# A nanobody against a helicase domain from Puccinia coronata

The target was the helicase ATP-binding domain-containing protein of Puccinia coronata f. sp. avenae.

Target sequence: MGLGKTLTTLALILKTSHQARDFGDSPPPFENTSRCGATLVICPKATLTNWEHEITTHFAKNSIPYSIFYGRGRDRIPKETLKSSMVVLTSYDLIGTSGNPLHTKQNTIESLNMEWYRIVLDEAQ

Starting nanobody, numbered sequentially along the chain: DVQLQESGGGLVQAGGSLRLSCAASGSVSLGSTSGWWRQAPGKEREFVARIQDGEPPRLADSVKGRFTISIDSAENTLALQMNRLKPEDTAVYYCFAIRSRIYWGQGTQVTVSS

Co-folded model of the target and the binder:
């Protein structure tokens, strides 16, 4: 999953945006869950800014709405902001620690309790 | 729902081998992506290996040639064979499975002494 694959992945995300919206609008499969039409991109902390740079540099302004789920400010991001995003960027450290939010005061991806349209692992080193 | 349980960790001397296993409870669907992450003390979690139906396995550069990932169809488990272990491989190893959510186990400790 190199930087060239970043652009290819973003193009795929754009190409499938209608399917993603349909998924996000569908009833969730379980109580107390929600569906998110965004593609969740999990990458090393050091490459978060590369994804943001690719979106803002190679695509028309606002053509790929995105959120960064990282850092202290992540608890202030409403779920509706995540659900209206096309891409949600996060790091491997934010996925969760055994699914137990009681050991941290802040949200993890796991604690959001969302079903994602697509999850992408950026395996760059 | 998928619940994952790792096993096979332990203490081993440098140069040695370990085989990690990951069992999924219930109806396991590994039809998308499954694999291993690890986290050493004081470091970020890092990708180790993944396997995906219809694709060659992918391994991190730091473990290529030493680690092998496989699915054991008879036992319905994911395995990580770790050979020629180095002290820098010391970490908690987590298996994961991806569908519409990410599932991840409690982790198993691997300690490689010099």
């Amino acid at each position: 999953m190199g930087l060239g694959k970043t652009l290819t992945t973003l193009a795929l995300i754009l190409k499938t945006s209608h399917q993603a919206r349909d998924f996000g609008d569908s009833p969730p499969p379980f109580e107390n869950t929600s569906r998110c039409g965004a593609t969740l991109v999990i990458c090393p902390k050091a490459t978060l800014t590369n994804w943001e740079h690719e979106i803002t540099t190679h695509f028309a302004k606002n053509s790929i709405p995105y959120s960064i789920f990282y850092g202290r400010g992540r608890d202030r991001i409403p779920k509706e902001t995540l659900k209206s995003s096309m891409v949600v960027l996060t790091s491997y450290d934010l996925i969760g620690t055994s699914g137990n939010p009681l050991h941290t005061k802040q949200n993890t991806i796991e604690s959001l309790n969302m079903e994602w349209y697509r999850i992408v692992l950026d395996e760059a080193q | 729902d998928v619940q994952l349980q790792e096993s096979g960790g332990g203490l081993v001397q440098a140069g040695g081998s370990l085989r990690l296993s990951c069992a999924a409870s219930g109806s396991v669907s590994l039809g998308s992506t499954s694999g291993w992450w690890r986290q050493a003390p004081g470091k970020e979690r890092e990708f180790v290996a993944r396997i995906q139906d219809g694709e060659p396995p992918r391994l991190a550069d730091s473990v290529k040639g030493r680690f092998t990932i496989s699915i054991d169809s008879a036992e319905n488990t994911l395995a990580l064979q770790m050979n020629r272990l180095k002290p820098e491989d010391t970490a908690v190893y987590y298996c994961f499975a991806i569908r519409s959510r990410i599932y991840w186990g409690q982790g198993t400790q691997v300690t490689v002494s010099s």

All structures and binding outcomes described here were predicted by a model rather than measured.

## CDR3 and the hydrophobic patch

The first variant combined R58F, S100L and I102L, and was predicted to bind far less well than the starting design. Originally, binder R58 formed a salt bridge with target E123, binder S100 hydrogen-bonded to target E115, and binder I102 rested on a hydrophobic patch of target I42, I95 and I119. The changes removed two polar side chains and reshaped a nonpolar one, but the model could not place the variant reliably, leaving the cause open.

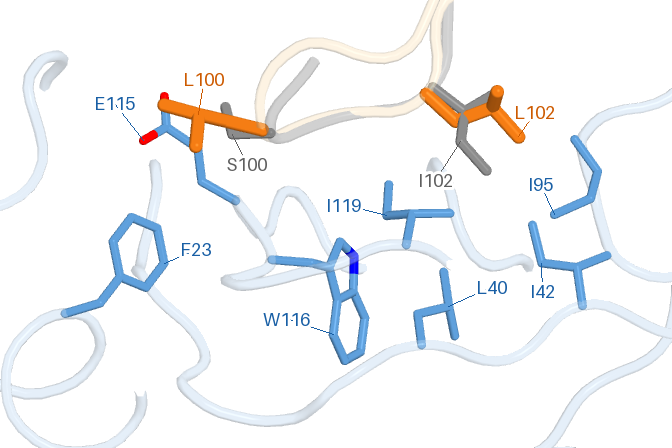
S100L and I102L near target I42, I95, E115 and W116, with old side chains gray, new ones orange and target residues blue. Throughout, dashed lines are the polar contacts of just the one model drawn; the discussion ignores those that don't recur across predictions.

Predicted engagement by the R58W and I102R variant waned sharply, and no dependable complex emerged. Tryptophan could not replace the salt bridge to target E123, and arginine presumably brought a charge into the hydrophobic patch, where burying it would be costly.

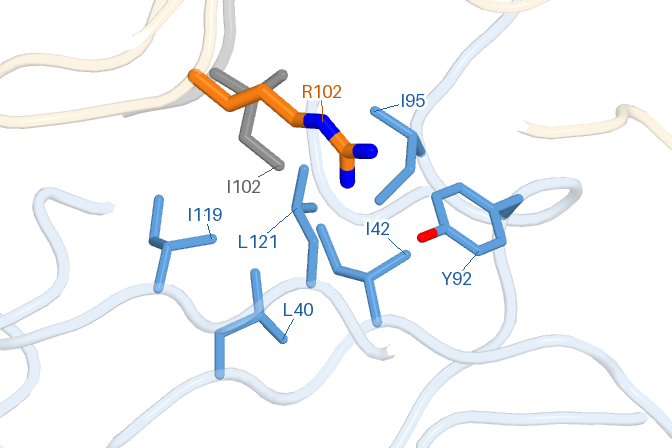
I102R, overlaid on the earlier pose, among target I42, I95 and I119.

With F96W and S100P applied, predicted binding was greatly reduced and the binding mode became uncertain. Binder F96 had lain against target L121, and binder S100 had shared a backbone hydrogen bond with target W116. Tryptophan may have been too bulky, or proline, rigid and lacking an amide hydrogen, may have upset the backbone pairing.

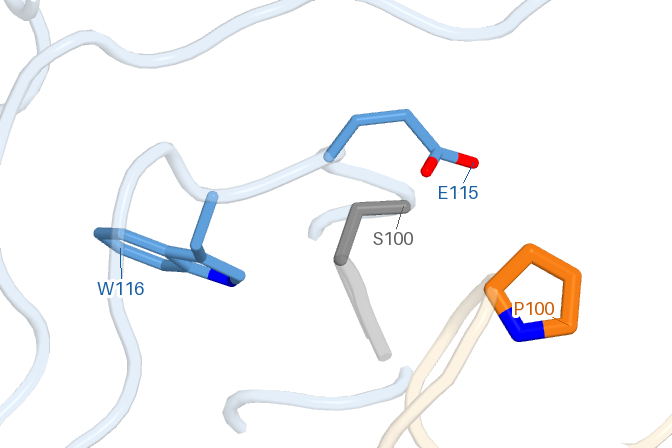
S100P, overlaid on the earlier pose, beside target E115 and W116.

The variant with I98T, R99V and I102Y was flagged as probably far looser than the running best, with no convincing predicted placement. Binder I98 had covered target I119 and L121, whereas binder R99 only grazed target I119. A smaller, polar threonine and a bulky tyrosine could each have spoiled the hydrophobic fit.

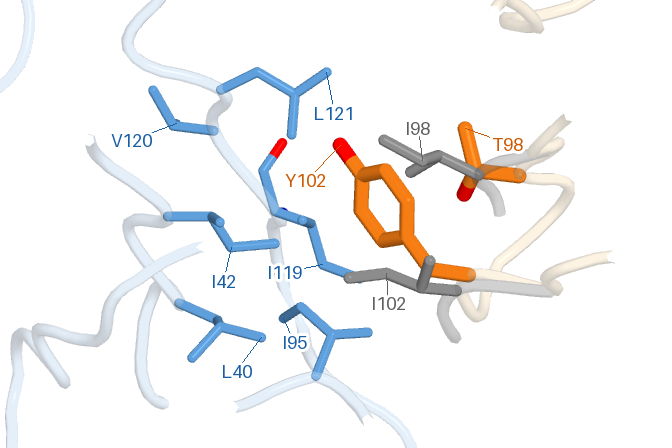
I102Y and I98T, overlaid on the earlier pose, near target I95, I119 and L121.

For P56S, S100N and I102P, the model expected binding to rise, and this variant became the running best. Binder P102 kept target I42 and I95, gave up target I119 and reached target L40 and I109, suggesting that its compact ring suited the patch. Binder N100 retained the backbone bond to target W116 but lost the hydrogen bond to target E115, while position 56 made no steady contact before or after. In the framework, W104 gained hydrogen bonds to target Y92 and S98, and contacts with target D93 disappeared. No single change could be credited.

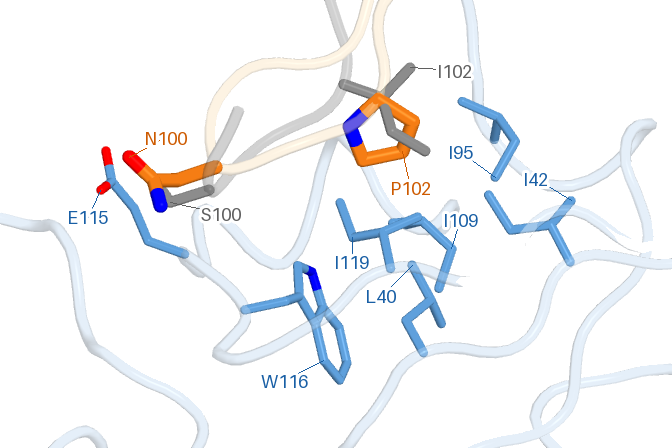
I102P and S100N with target L40, I42, I95, I109 and E115.

Together, R101N and P102Y were computed to be strongly affinity-reducing, and the complex could not be modelled with confidence. Asparagine could not keep the salt bridge from binder R101 to target E115, and tyrosine was perhaps too large for the space that proline had filled.

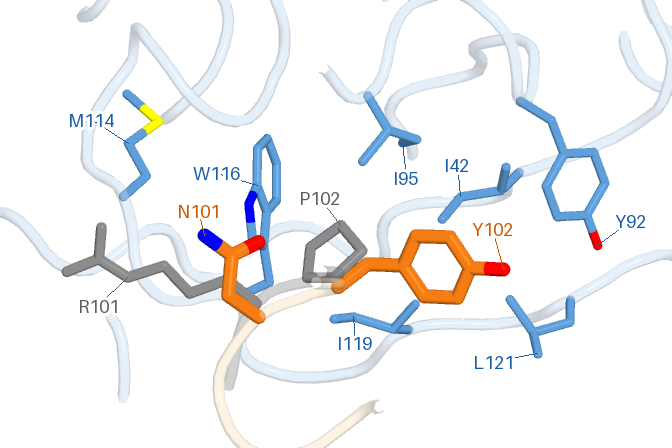
P102Y and R101N, overlaid on the earlier pose, near target I42, I95 and W116.

## The CDR3 turn and the charges around target E123

In predicted binding, F96L and N100G made the binder superior to the running best, and both were carried forward. Binder L96 still touched target L121, now joined by binder W37. Binder G100 gave up packing against target E115 but kept the backbone bond to target W116. Glycine may have eased the turn of the loop, although its effect was not separated from that of leucine.

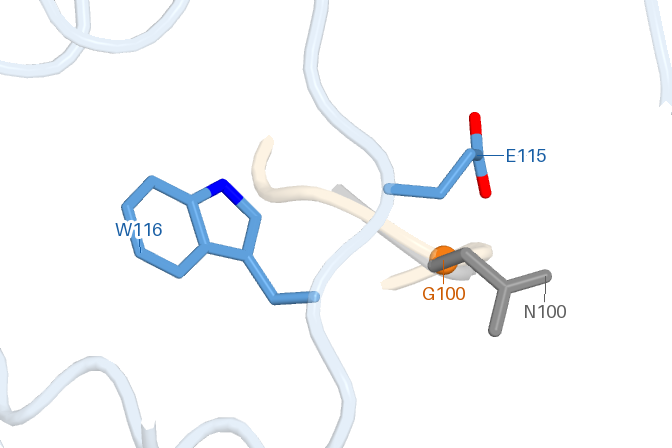
N100G beside target E115 and W116.

Modelled engagement by the R50K, R58K and R101S variant intensified, making it the running best. Both lysines preserved the salt bridges to target E123. Binder S101 lost the arginine's hydrogen bond to target N113 and salt bridge to target E115, and only brushed nearby hydrophobic residues. Binder Y103 gained contact with target E110, while framework contacts with target L121 and P44 lapsed. These contacts did not readily explain the gain; a small residue at 101 may have let the loop settle better.

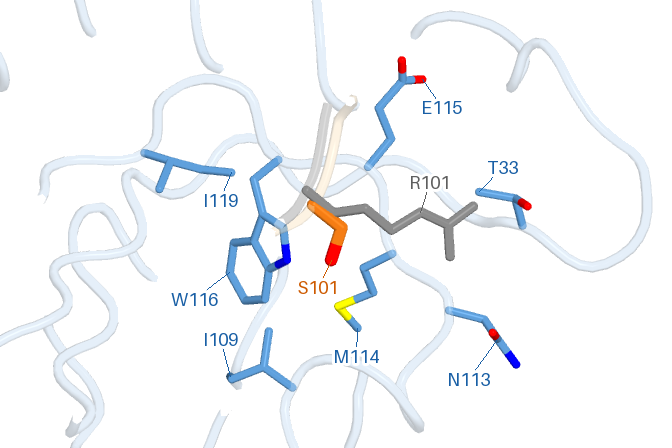
R101S among target N113, M114, E115 and W116.

With L96G, S101A and Y103F applied, binding was predicted to be much reduced. Binder A101 still made only glancing contacts, and binder F103 still met target E110. Glycine at 96, however, lost hold of target L121, and framework contacts with target S98 and G99 vanished. The missing leucine seemed the likeliest cause, even though binder W37 regained target L121.

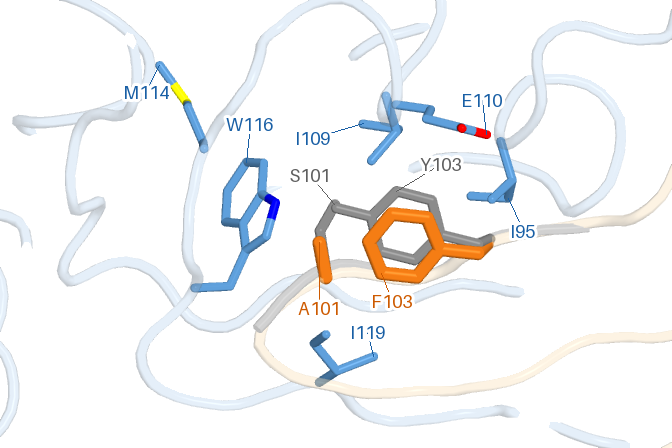
S101A and Y103F near target E110, M114 and W116.

T33I, K50G and G100A were flagged in the prediction as far looser than the running best, with no settled position on the target. Binder T33 had scarcely reached target L121. Glycine at 50 removed a salt bridge to target E123, and alanine at 100 might have strained the turn beside target W116, though serine and asparagine had both fitted there.

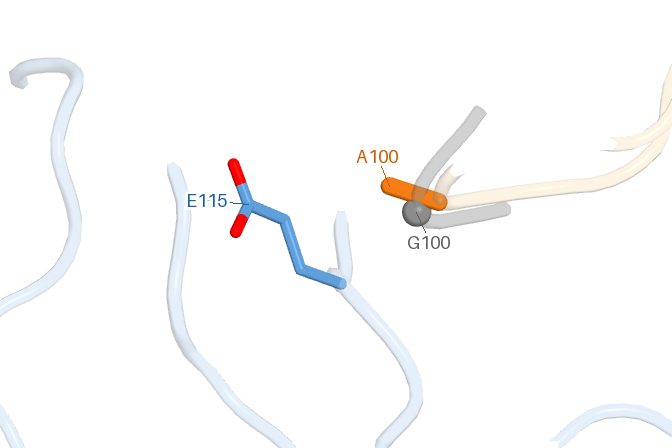
G100A beside target E115.

For K58R and S101R, the model expected binding to fall. Binder R58 bridged to target E123 just as lysine had, and binder R101 recovered its bonds to target N113 and E115. Yet binder Y103 left target E110, and binder R45 and Y94 left target S98. The restored polar contacts apparently did not repay the losses elsewhere.

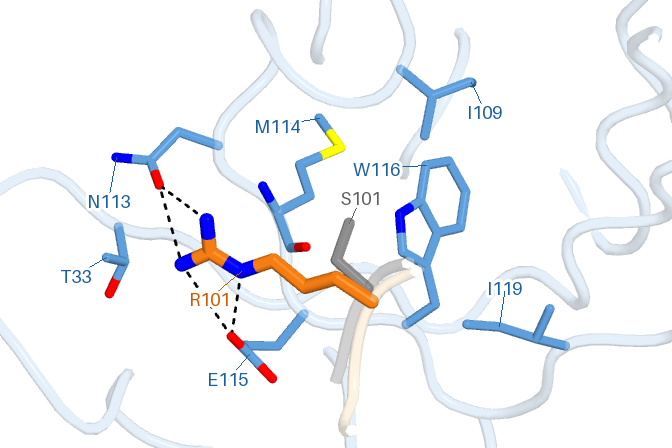
S101R with target N113, M114 and E115.

## Side-chain size along CDR3 and in CDR2

The combination of I98L, G100R and P102G was predicted to lower affinity severely and gave no trustworthy structure. Glycine removed the ring that had fitted against target L40, I42, I95 and I109. Leucine altered the shape facing target I119 and L121, and arginine added bulk at the turn, so any of the three could have contributed.

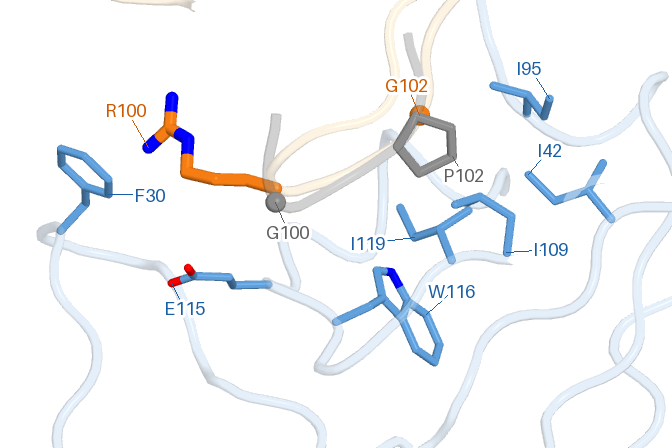
G100R and P102G near target I42, I95, E115 and W116.

In terms of predicted binding, G100N, P102A and Y103F left the binder inferior to the running best. Binder N100 kept the backbone bond to target W116, and binder F103 stayed on target E110. Binder A102 reached only target I95, losing target L40, I42 and I109. This thinner coverage of the patch was a plausible cause, along with the loss of glycine at the turn.

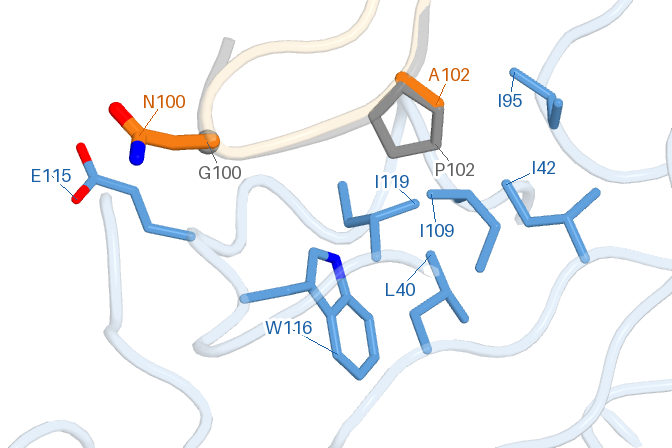
P102A and G100N with target L40, I42, I95, I109 and W116.

Computed engagement by the K50N and I98W variant waned steeply, and its placement was unreliable. Neutral asparagine could not form a salt bridge with target E123, and tryptophan probably crowded the site on target I119 and L121.

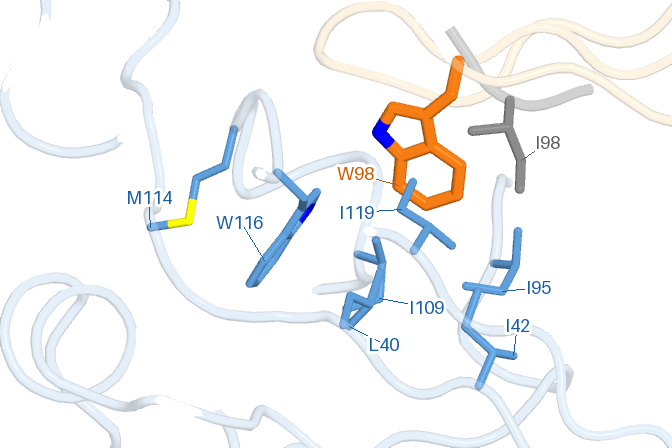
I98W, overlaid on the earlier pose, near target I42, W116 and I119.

With K58Y and S101R applied, expected binding was reduced. Binder Y58 avoided the like charge of target K5 and leaned on target E123, but forfeited the salt bridge. Binder R101 again bonded to target N113 and E115, and binder Y103 again lost target E110. Either exchange could have carried the cost.

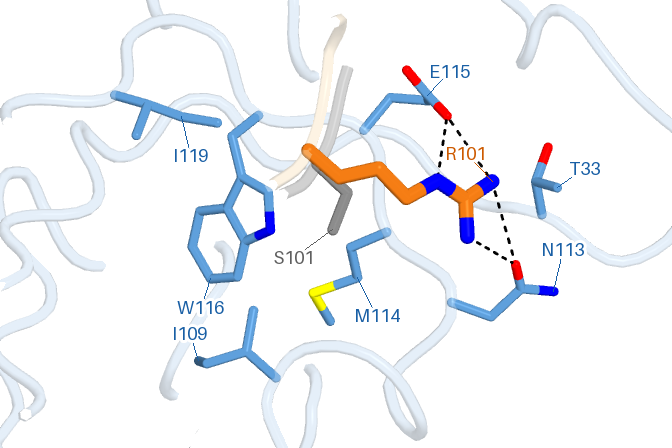
S101R beside target N113, E115 and W116.

The G100S and S101R variant was predicted to be looser than the running best. Binder S100 added a hydrogen bond to target E115, and binder R101 engaged target N113, M114 and E115, while framework contacts with target S98 and G99 fell away. Extra bonds at the loop may thus have come at the expense of the framework's fit.

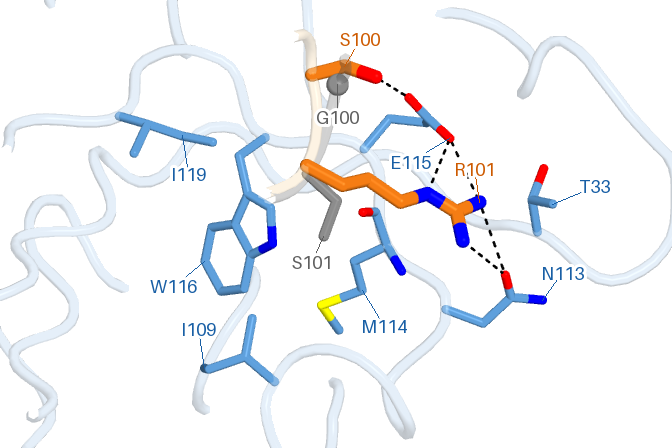
S101R and G100S with target N113, M114, E115 and W116.

## Packing against the target's strands

For L96Y, I98D and P102L, the model expected binding to fall a long way and found no clear binding mode. All three original residues had lain on nonpolar target side chains. Aspartate facing target I119 and L121 seemed the poorest match, although the larger residues at 96 and 102 may also have interfered.

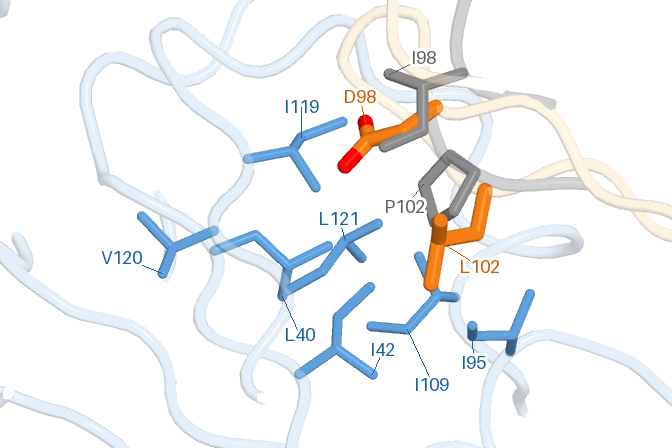
P102L and I98D, overlaid on the earlier pose, near target I42, I119 and L121.

K50R, I98Y and P102T together were modelled as strongly affinity-reducing, with no well-defined complex. Arginine at 50 had paired with target E123 in earlier designs, so suspicion fell mainly on the bulky tyrosine and polar threonine facing the hydrophobic patch.

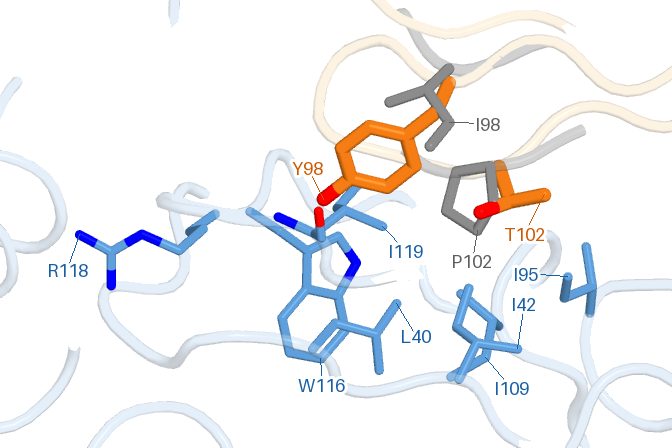
P102T and I98Y, overlaid on the earlier pose, near target L40, I42, I95 and I119.

In predicted binding, K50N and P102L made the binder far inferior to the running best, and its position was again uncertain. Asparagine removed a charge partner of target E123, while leucine replaced the compact ring on the patch. Each had appeared in other unfavorable variants, but never alone, so their shares remained unknown.

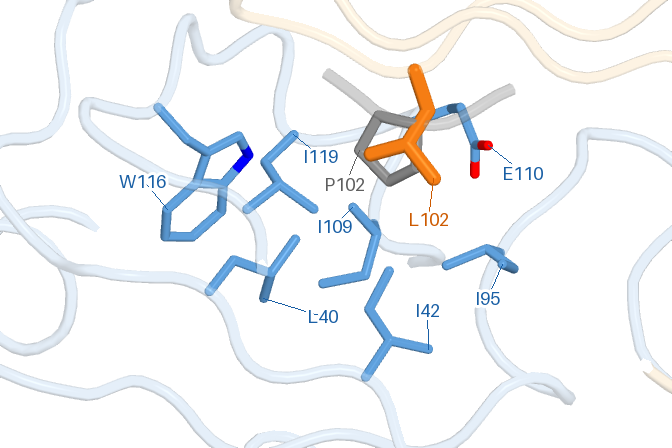
P102L among target L40, I42, I95 and I109.

## The interface as a whole

The best design overall was the running best established by R50K, R58K and R101S. It also differed from the start by P56S, F96L, S100G and I102P, and was predicted to bind far better than the starting nanobody, through a confidently modelled interface.

Final sequence: DVQLQESGGGLVQAGGSLRLSCAASGSVSLGSTSGWWRQAPGKEREFVAKIQDGESPKLADSVKGRFTISIDSAENTLALQMNRLKPEDTAVYYCLAIRGSPYWGQGTQVTVSS

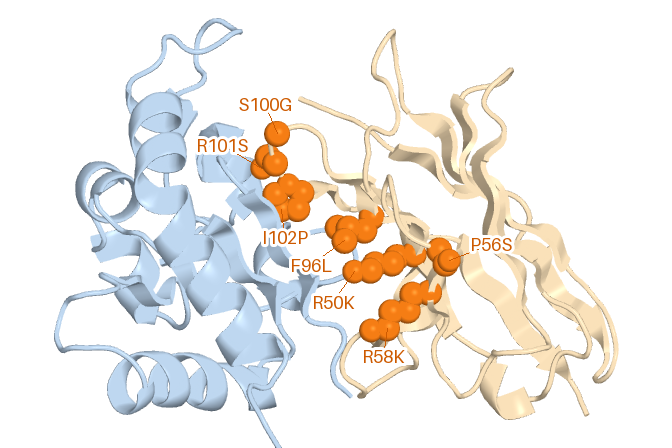
The final complex, with the target pale blue, the binder pale orange and side chains that differ from the start as orange spheres.

The predictions favored compact hydrophobic side chains in CDR3: L96 on target L121, I98 on target I119 and L121, and P102 on target L40, I42, I95 and I109. Between them they favored small residues, with G100 bonding through its backbone to target W116 and serine rather than arginine at 101. In CDR2 they favored positive charges at 50 and 58 beside target E123, both lysines in the best design. Binder Y103 lay on target E110, and the unchanged framework supplied further support, including W37 and W104 against target Y92.

Since changes always came in groups, the cautions are inferences. The predictions disfavored variants that put aromatic, charged or polar residues, or even leucine, at 98 or 102, stripped the side chain from 96 or 102, or neutralized position 50. They favored a close hydrophobic fit and a small turn over additional polar bonds to target N113 and E115.